# A nanobody at a tyrosine-bearing loop of structural protein P5

A tyrosine sits in a surface loop of our target, structural protein P5 from Enterobacterales, and all three binding loops (CDRs) of the starting nanobody gather around it. Nearby lie a tryptophan, a proline, some glutamates and a helical stretch bearing arginines.

Target sequence: MIKISRGIRNNNPGNIEYNEANYWKGQLPHDKSIEKRFCRFESSEYGIRALFALLRTYQRRYSLQTVSQLISRWAPSNENQTSDYINDVAKALNVSPNTFINLENKSILIKLAKSIIKHENGTQPYDDETFERAWNLL

Starting nanobody: QVQLQESGGGLVQAGGSLRLSCTTSGFTSSILAISWFRQAPGEEREFVGRIVLRNGITRYADSVKGRFTISRDNAKNTFYLQMNSLKTEDTAVYYCAAFVEEGMDAYWGQGTQVTVSS

The two are predicted to dock like this:
Amino acid sequence: MIKISRGIRNNNPGNIEYNEANYWKGQLPHDKSIEKRFCRFESSEYGIRALFALLRTYQRRYSLQTVSQLISRWAPSNENQTSDYINDVAKALNVSPNTFINLENKSILIKLAKSIIKHENGTQPYDDETFERAWNLL
Amino acid sequence: QVQLQESGGGLVQAGGSLRLSCTTSGFTSSILAISWFRQAPGEEREFVGRIVLRNGITRYADSVKGRFTISRDNAKNTFYLQMNSLKTEDTAVYYCAAFVEEGMDAYWGQGTQVTVSS
Repeated sequence: MIKISRGIRNNNPGNIEYNEANYWKGQLPHDKSIEKRFCRFESSEYGIRALFALLRTYQRRYSLQTVSQLISRWAPSNENQTSDYINDVAKALNVSPNTFINLENKSILIKLAKSIIKHENGTQPYDDETFERAWNLL
Repeated sequence: QVQLQESGGGLVQAGGSLRLSCTTSGFTSSILAISWFRQAPGEEREFVGRIVLRNGITRYADSVKGRFTISRDNAKNTFYLQMNSLKTEDTAVYYCAAFVEEGMDAYWGQGTQVTVSS
């Protein structure tokens, strides 16, 4: 039996936490009877779009410019798991963890998002057209 | 100065209707969305509904769907929450919030009390 991850079920593959002080395009109303902690989106394209938007906000507002900085902000506080996460993402992007990356670049942003999705959900099930549609929704 | 002001709250019998207003002023950037939230005593604040300004699309919490409607005036500085078929469980302080940038904190009003008696 294959278990669908929480993020895939929520159309929120980045596992963006619900915060009443925030709004995301395509966000469904919060319903604690369905999902207590994380946002739900109307489609996977909107959930991936929200992940793109959040990563770009991290870079623009908090000056997070490297895989190491972005994943450290993103990941849980467990240092060993975070180091493995950083290294996996950096390898997927073919950069060092401390290389400056520009998330205004479509290819870089999509590669980063794919790596985060795989790590958060155990799989990256979305095709390239879905990422293209998510990019076009920005 | 950026300001949101709710008004229109009050006491109403169950089955009745109220219209709340949220007046916005001082915004220099475009507002992306306006949301209504409510908070009953001892409860967490809960989402009621949202209007997305670019396209006018509205969404509602399941507990109010079909009974509550969000709209805006043509001057684009006042937003309404029309509440019909009110129930005692709708008793709460109602807040409006304006979202200017995704992922950043919203601007909040001070709230207006709605009390629904049986």

That tyrosine is target Tyr23. Numbering runs sequentially along each chain and follows no antibody scheme. Every structure and binding outcome here comes from computation, and none has been measured. Each step mutates the current lead, meaning the best design so far, and is judged against it.

## CDR3 and CDR2 at the central loop and helix

We begin with E102Y and G103H together, in CDR3. Binder Glu102 lies against target Trp24, hydrogen-bonds to the backbone of Lys25 and forms a salt bridge with Arg49. Binder Gly103 only grazes target Asn22, Tyr23 and Trp24. For this variant, predicted affinity falls relative to the current lead. The model cannot place it reliably, so we have no new contacts to read. Lost charge and added bulk are both plausible causes.

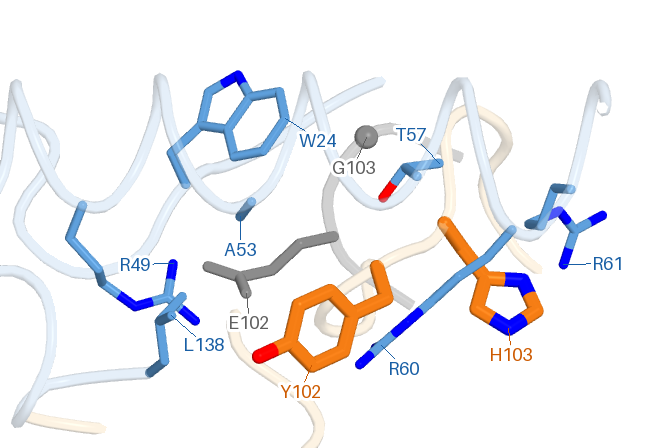
E102Y and G103H near target Trp24, Arg49 and Thr57, with old side chains gray, new ones orange and target residues blue. Each close-up shows one of several predicted models, with close polar atoms joined by dashes; the text counts only contacts that most of the models share.

Next comes V52L in CDR2, where the binder's valine rests on target Tyr23. The variant is predicted to engage the target less strongly than the current lead does. No dependable bound structure emerges. Leucine is also hydrophobic but reaches farther, which suggests that shape matters beside the ring.

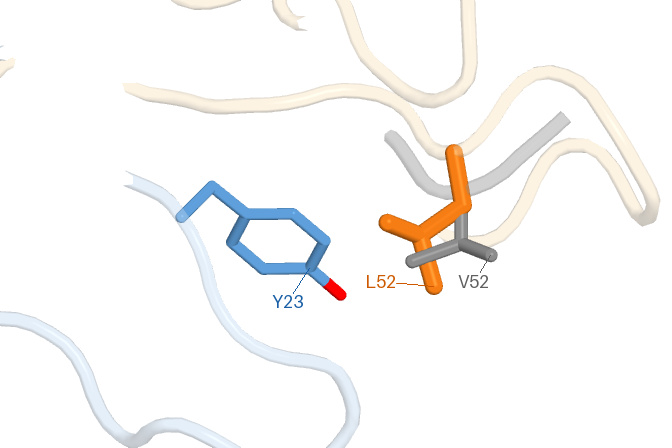
V52L beside target Tyr23.

The mutation E101W replaces a CDR3 glutamate that forms a salt bridge with target Arg61. With this change, the binder is expected to bind less strongly. Its placement is uncertain. Tryptophan can stack against arginine, but here that possibility apparently does not make up for the charge pair.

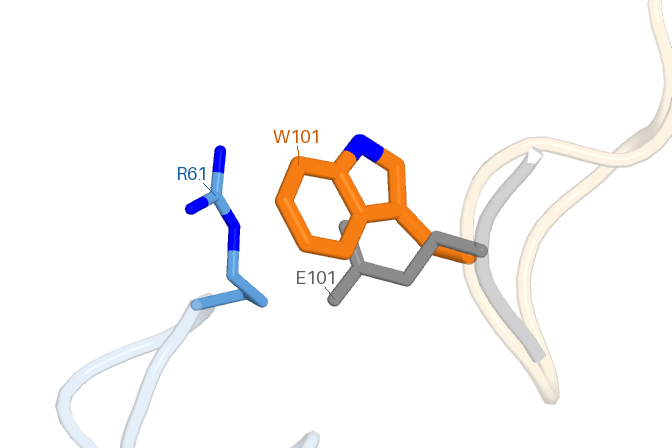
E101W beside target Arg61.

A106V alters a CDR3 alanine whose backbone hydrogen-bonds to the backbone of target Ala21. Following this mutation, the binder is predicted to bind more weakly. There is no trustworthy arrangement to inspect, and the old contact does not explain the result, since valine could make the same bond. Its branched side chain may sit awkwardly here.

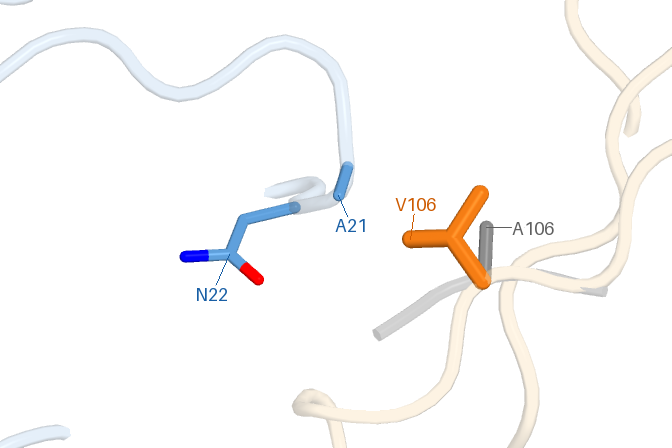
A106V, overlaid on the earlier design's pose, near target Ala21 and Asn22.

Now take E101P with E102D. These binder glutamates pair with target Arg61 and Arg49 respectively, and the second also touches Trp24 and Lys25. The variant's affinity is estimated to be lower than that of the current lead. Its binding geometry is unresolved. Proline removes a charge and constrains the backbone, while aspartate keeps a charge on a shorter arm, and either could be responsible.

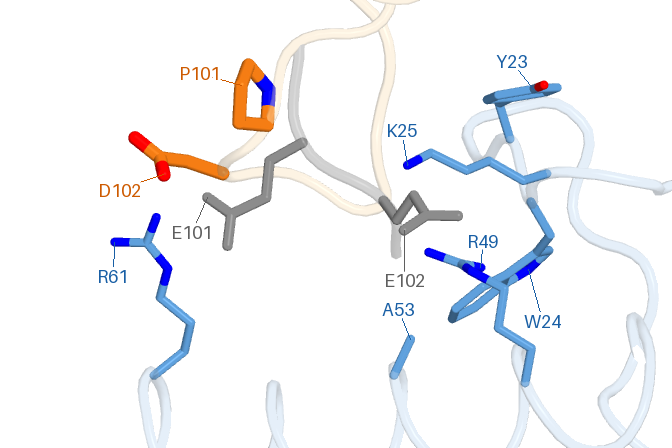
E101P and E102D, overlaid on the earlier design's pose, with target Trp24, Lys25, Arg49 and Arg61.

E102Y alone replaces the glutamate that meets target Trp24, Lys25 and Arg49, leaving binder Gly103 in place. Modeling suggests that the binder loses affinity. Again no bound orientation is credible, but we learn that this mutation is unfavorable even without G103H. The likely reason is that a bulky, neutral ring cannot stand in for a carboxylate facing an arginine.

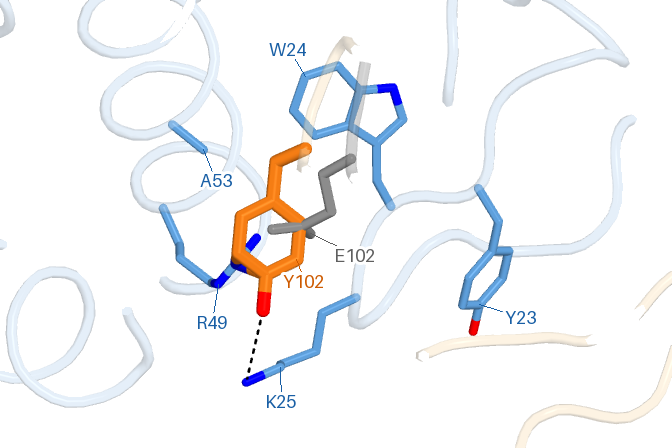
E102Y among target Tyr23, Trp24, Lys25, Arg49 and Ala53.

The next step combines V52M, at the valine touching target Tyr23, with G103N, at the glycine that brushes target residues 22 to 24. Computed affinity drops relative to the current lead, which is still the starting nanobody. The model settles on no convincing complex. Both residues grow, so crowding is a reasonable guess, though we cannot assign it to either.

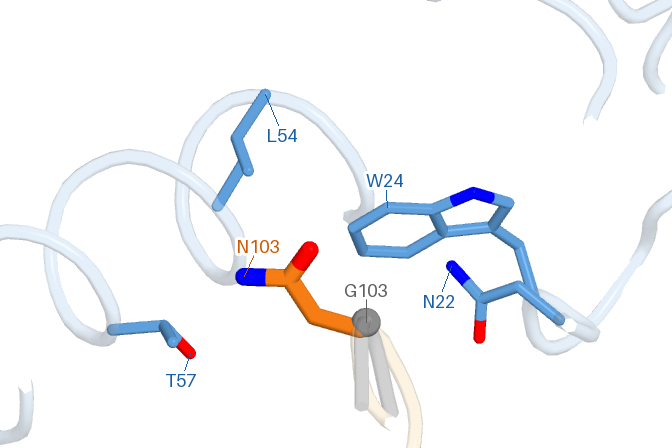
G103N near target Asn22, Trp24, Leu54 and Thr57.

## Around target Tyr23, Pro29 and Glu42

F99H changes a CDR3 phenylalanine that lies across target Ala21, Asn22 and Tyr23. In the prediction, this variant engages the target more strongly than the current lead does, and it takes over that role. Binder His99 keeps contact with Asn22 and Tyr23, while binder Met104 now reaches target Thr57. A smaller, more polar ring may better suit a loop that presents backbone groups and an asparagine.

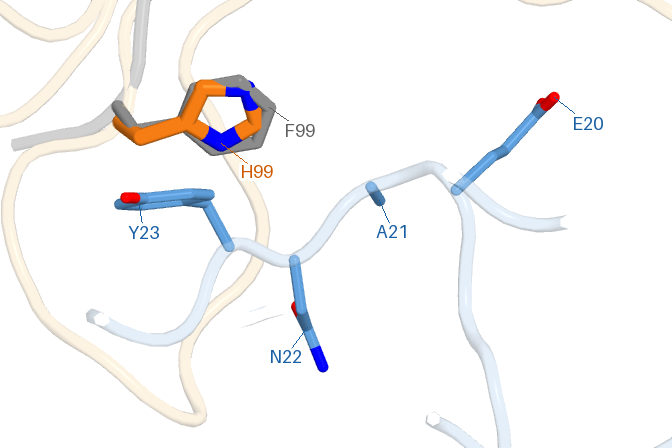
F99H beside target Glu20, Ala21, Asn22 and Tyr23.

With His99 in place, R59Y replaces a CDR2 arginine that leans on target Pro29 and forms a salt bridge with Glu42. So mutated, the binder is expected to bind more strongly, and R59Y is carried forward. The tyrosine keeps the Pro29 contact without the salt bridge. Elsewhere, binder Gly103 gains a backbone-to-backbone hydrogen bond with target Tyr23, and binder Met104 leaves Thr57. Aromatic faces often sit well against proline rings, which may explain the gain.

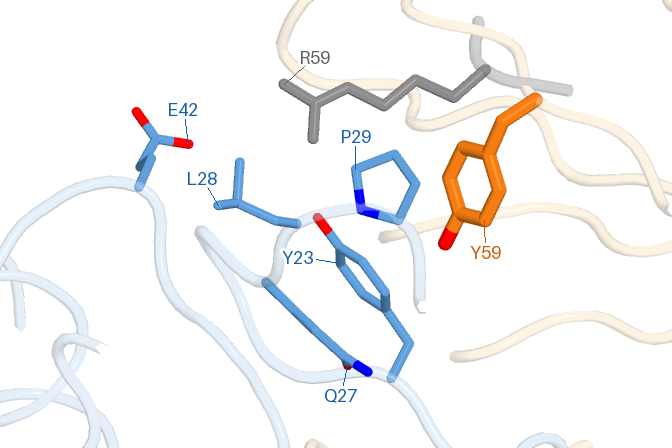
R59Y with target Tyr23, Pro29 and Glu42.

V52T and H99K arrive together. Binder Val52 and His99 both touch target Tyr23, and the histidine also meets Asn22. After these mutations, predicted binding is far weaker. No reliable complex is found. Threonine puts a hydroxyl into a nonpolar contact, and lysine trades a ring for a flexible, charged chain. Either or both could disturb the packing around Tyr23.

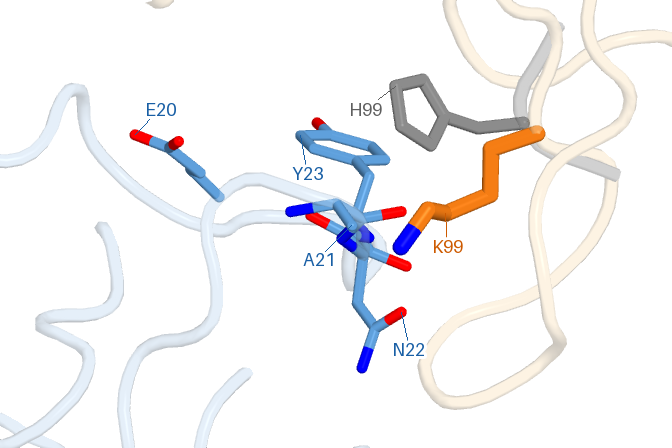
H99K, overlaid on the earlier design's pose, beside target Glu20, Ala21, Asn22 and Tyr23.

Consider R50Q in CDR2. In the current lead, this arginine hydrogen-bonds to the backbone of target Glu20. The variant's estimated affinity is close to the lead's, and the arginine stays. Binder Gln50 lies against target Tyr23 instead, and framework Phe47 picks up target Pro29, while binder Val52 loses Tyr23 and His99 loses Asn22. The gains and losses seem to cancel.

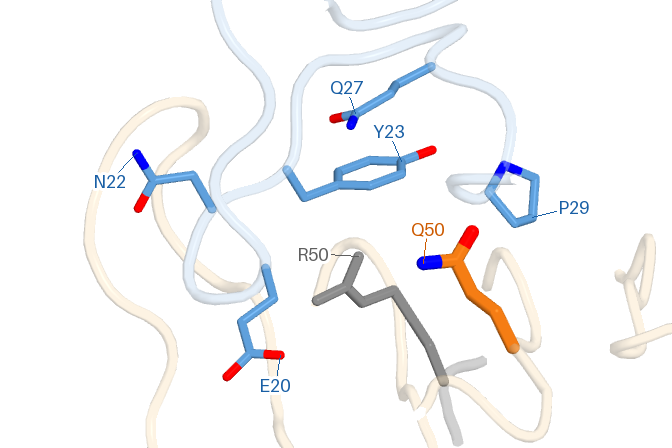
R50Q near target Glu20, Asn22, Tyr23 and Pro29.

R54K, also in CDR2, exchanges an arginine that forms a salt bridge with target Glu42 in the current lead. Modeling indicates a loss of affinity. The lysine finds no stable partner. Elsewhere, binder Arg45 meets target Glu20, binder Glu101 pairs with target Arg60, and binder Asp62 comes near the similarly charged target Asp31. Positive charge alone appears insufficient at position 54, perhaps because holding Glu42 takes arginine's reach and broad guanidinium group.

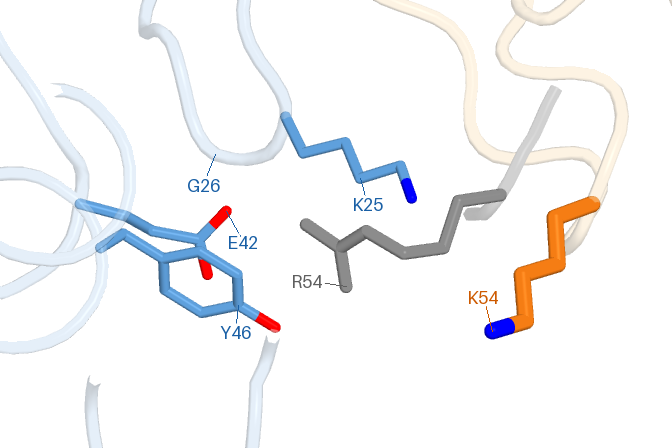
R54K with target Lys25, Gly26, Glu42 and Tyr46.

## The central loop and its flanks

G103L adds a side chain to the CDR3 glycine, whose backbone now hydrogen-bonds to target Asn22 and to the backbone of Tyr23. For this variant, predicted affinity falls below the current lead's. The leucine nestles against target Trp24, Leu54, Thr57 and Tyr58, but those hydrogen bonds are gone. New hydrophobic contact need not be a net gain: the close backbone approach that glycine allows is probably worth more here.

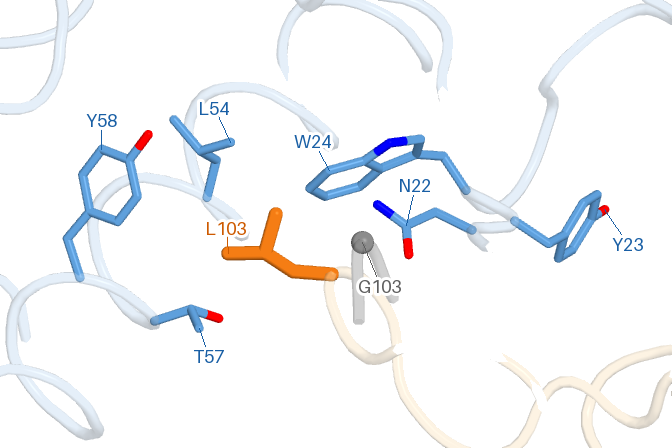
G103L among target Asn22, Tyr23, Trp24, Leu54, Thr57 and Tyr58.

V52Y puts an aromatic ring where the binder's valine meets target Tyr23. The variant is predicted to engage the target far less strongly than the current lead does. It cannot be positioned with any confidence. Read alongside V52L, this suggests that the space suits a compact side chain.

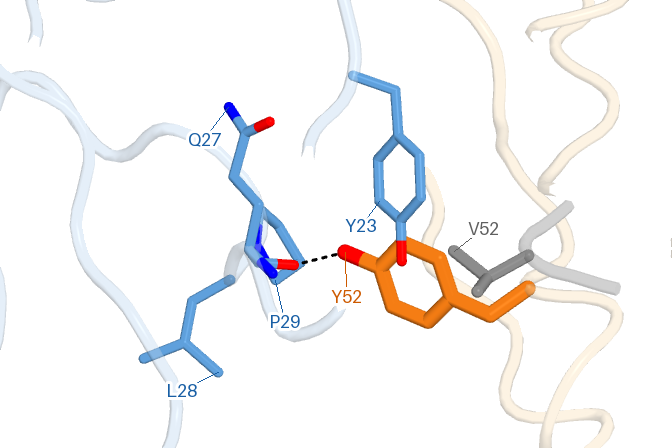
V52Y near target Tyr23, Gln27, Leu28 and Pro29.

E101D shortens the CDR3 acid that pairs with target Arg61. With this mutation, the binder is expected to bind about as strongly as before, and the current lead keeps its glutamate. Aspartate makes the same salt bridge. Since the tryptophan and proline variants both lack this charge, we can infer that it matters more than exact length.

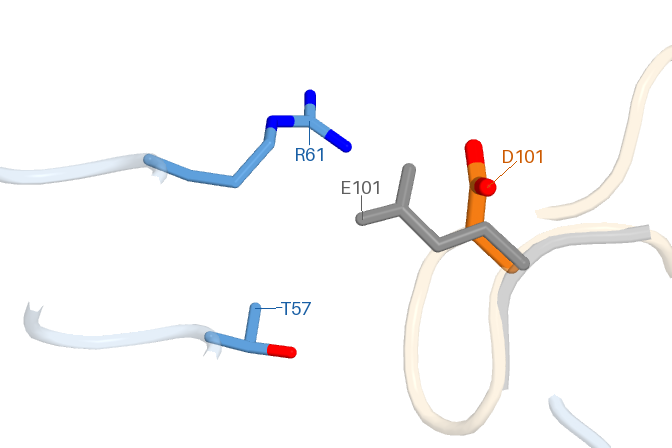
E101D beside target Thr57 and Arg61.

Y59W enlarges the CDR2 ring resting on target Pro29. Following this mutation, the modelled binder binds more strongly, and it becomes the current lead. Binder Trp59 spans target Pro29 and Tyr23. In addition, binder Arg50 gains a hydrogen bond to the backbone of target Asn22, and binder Ile57 settles against Pro29. The progression from arginine to tyrosine to tryptophan suggests that this patch favors a broad aromatic surface.

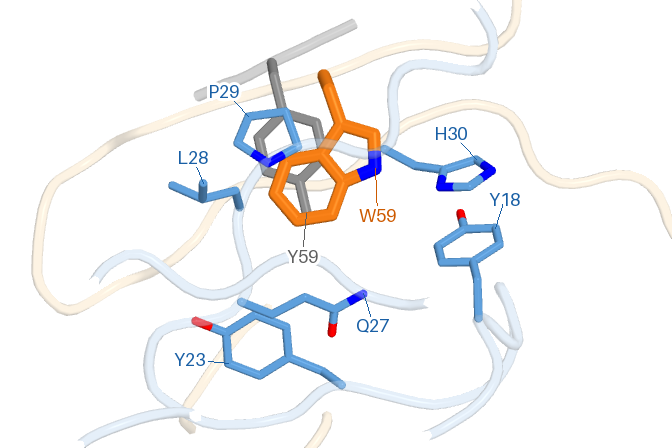
Y59W with target Tyr23, Gln27, Leu28 and Pro29.

M104Q and A106P change CDR3 together. In the current lead, binder Met104 only skims target Ala21, Asn22, Thr57 and Arg61, and binder Ala106 makes glancing contact with Ala21. The variant's affinity is estimated to be higher than the lead's, and both mutations are kept. Binder Gln104 lies along target Arg61 and hydrogen-bonds to it, while Pro106 still just brushes Ala21. The glutamine amide offers arginine a good acceptor, and proline may steady the loop in a way valine cannot. Neither is tested alone, so the gain belongs to the pair.

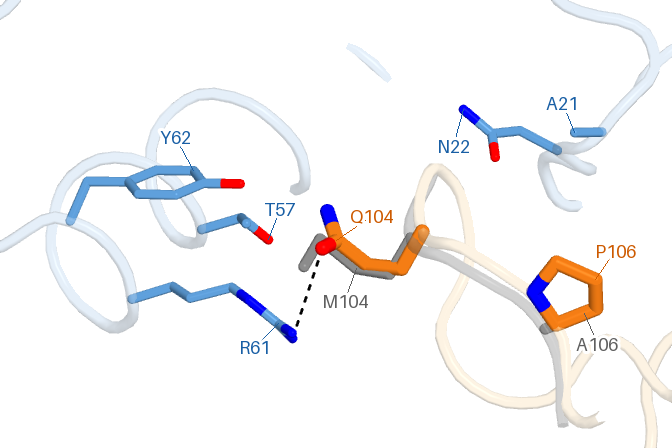
M104Q and A106P near target Ala21, Asn22, Thr57, Arg61 and Tyr62.

## The whole interface

The best design of the series differs from the start by R59W, F99H, M104Q and A106P. It ranks far above the starting nanobody in predicted binding, and its interface is modelled with confidence.

Final nanobody: QVQLQESGGGLVQAGGSLRLSCTTSGFTSSILAISWFRQAPGEEREFVGRIVLRNGITWYADSVKGRFTISRDNAKNTFYLQMNSLKTEDTAVYYCAAHVEEGQDPYWGQGTQVTVSS

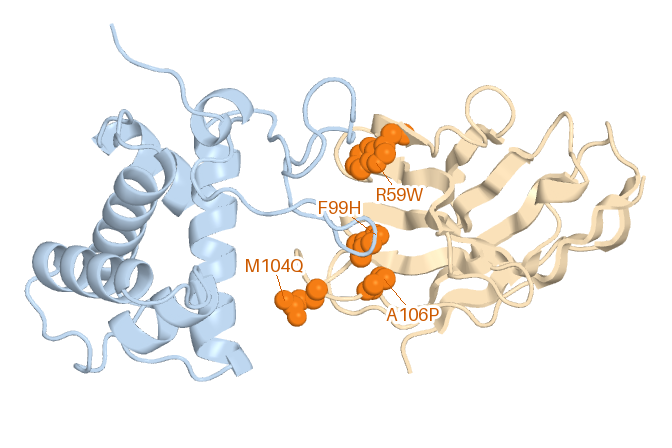
The final complex, with the target pale blue, the binder pale orange and side chains that differ from the start as orange spheres.

The predictions favor a binder that fits closely around target Tyr23, using Leu32 and Ala33 of CDR1, a compact valine at 52, histidine at 99 and a large aromatic at 59 that also covers target Pro29. They favor glycine at 103, whose backbone bonds to the same target loop. Framework Phe37 and Phe47 rest against target Glu20, and binder Arg50 bonds to the loop's backbone, although glutamine does about as well where it is tested.

Around this center, the models prefer matched polar partners: binder Arg54 for target Glu42, and binder Glu102 for target Arg49 and the Lys25 backbone. Near target Arg61, they favor glutamine at 104, taken together with proline at 106. Either acid serves at 101, though its salt bridge is not among the final design's steady contacts.

The changes to avoid, on these predictions, are larger side chains at binder positions 52 and 103, aromatics in place of the acids at 101 and 102, lysine at 54, valine at 106, and the pairing of threonine at 52 with lysine at 99.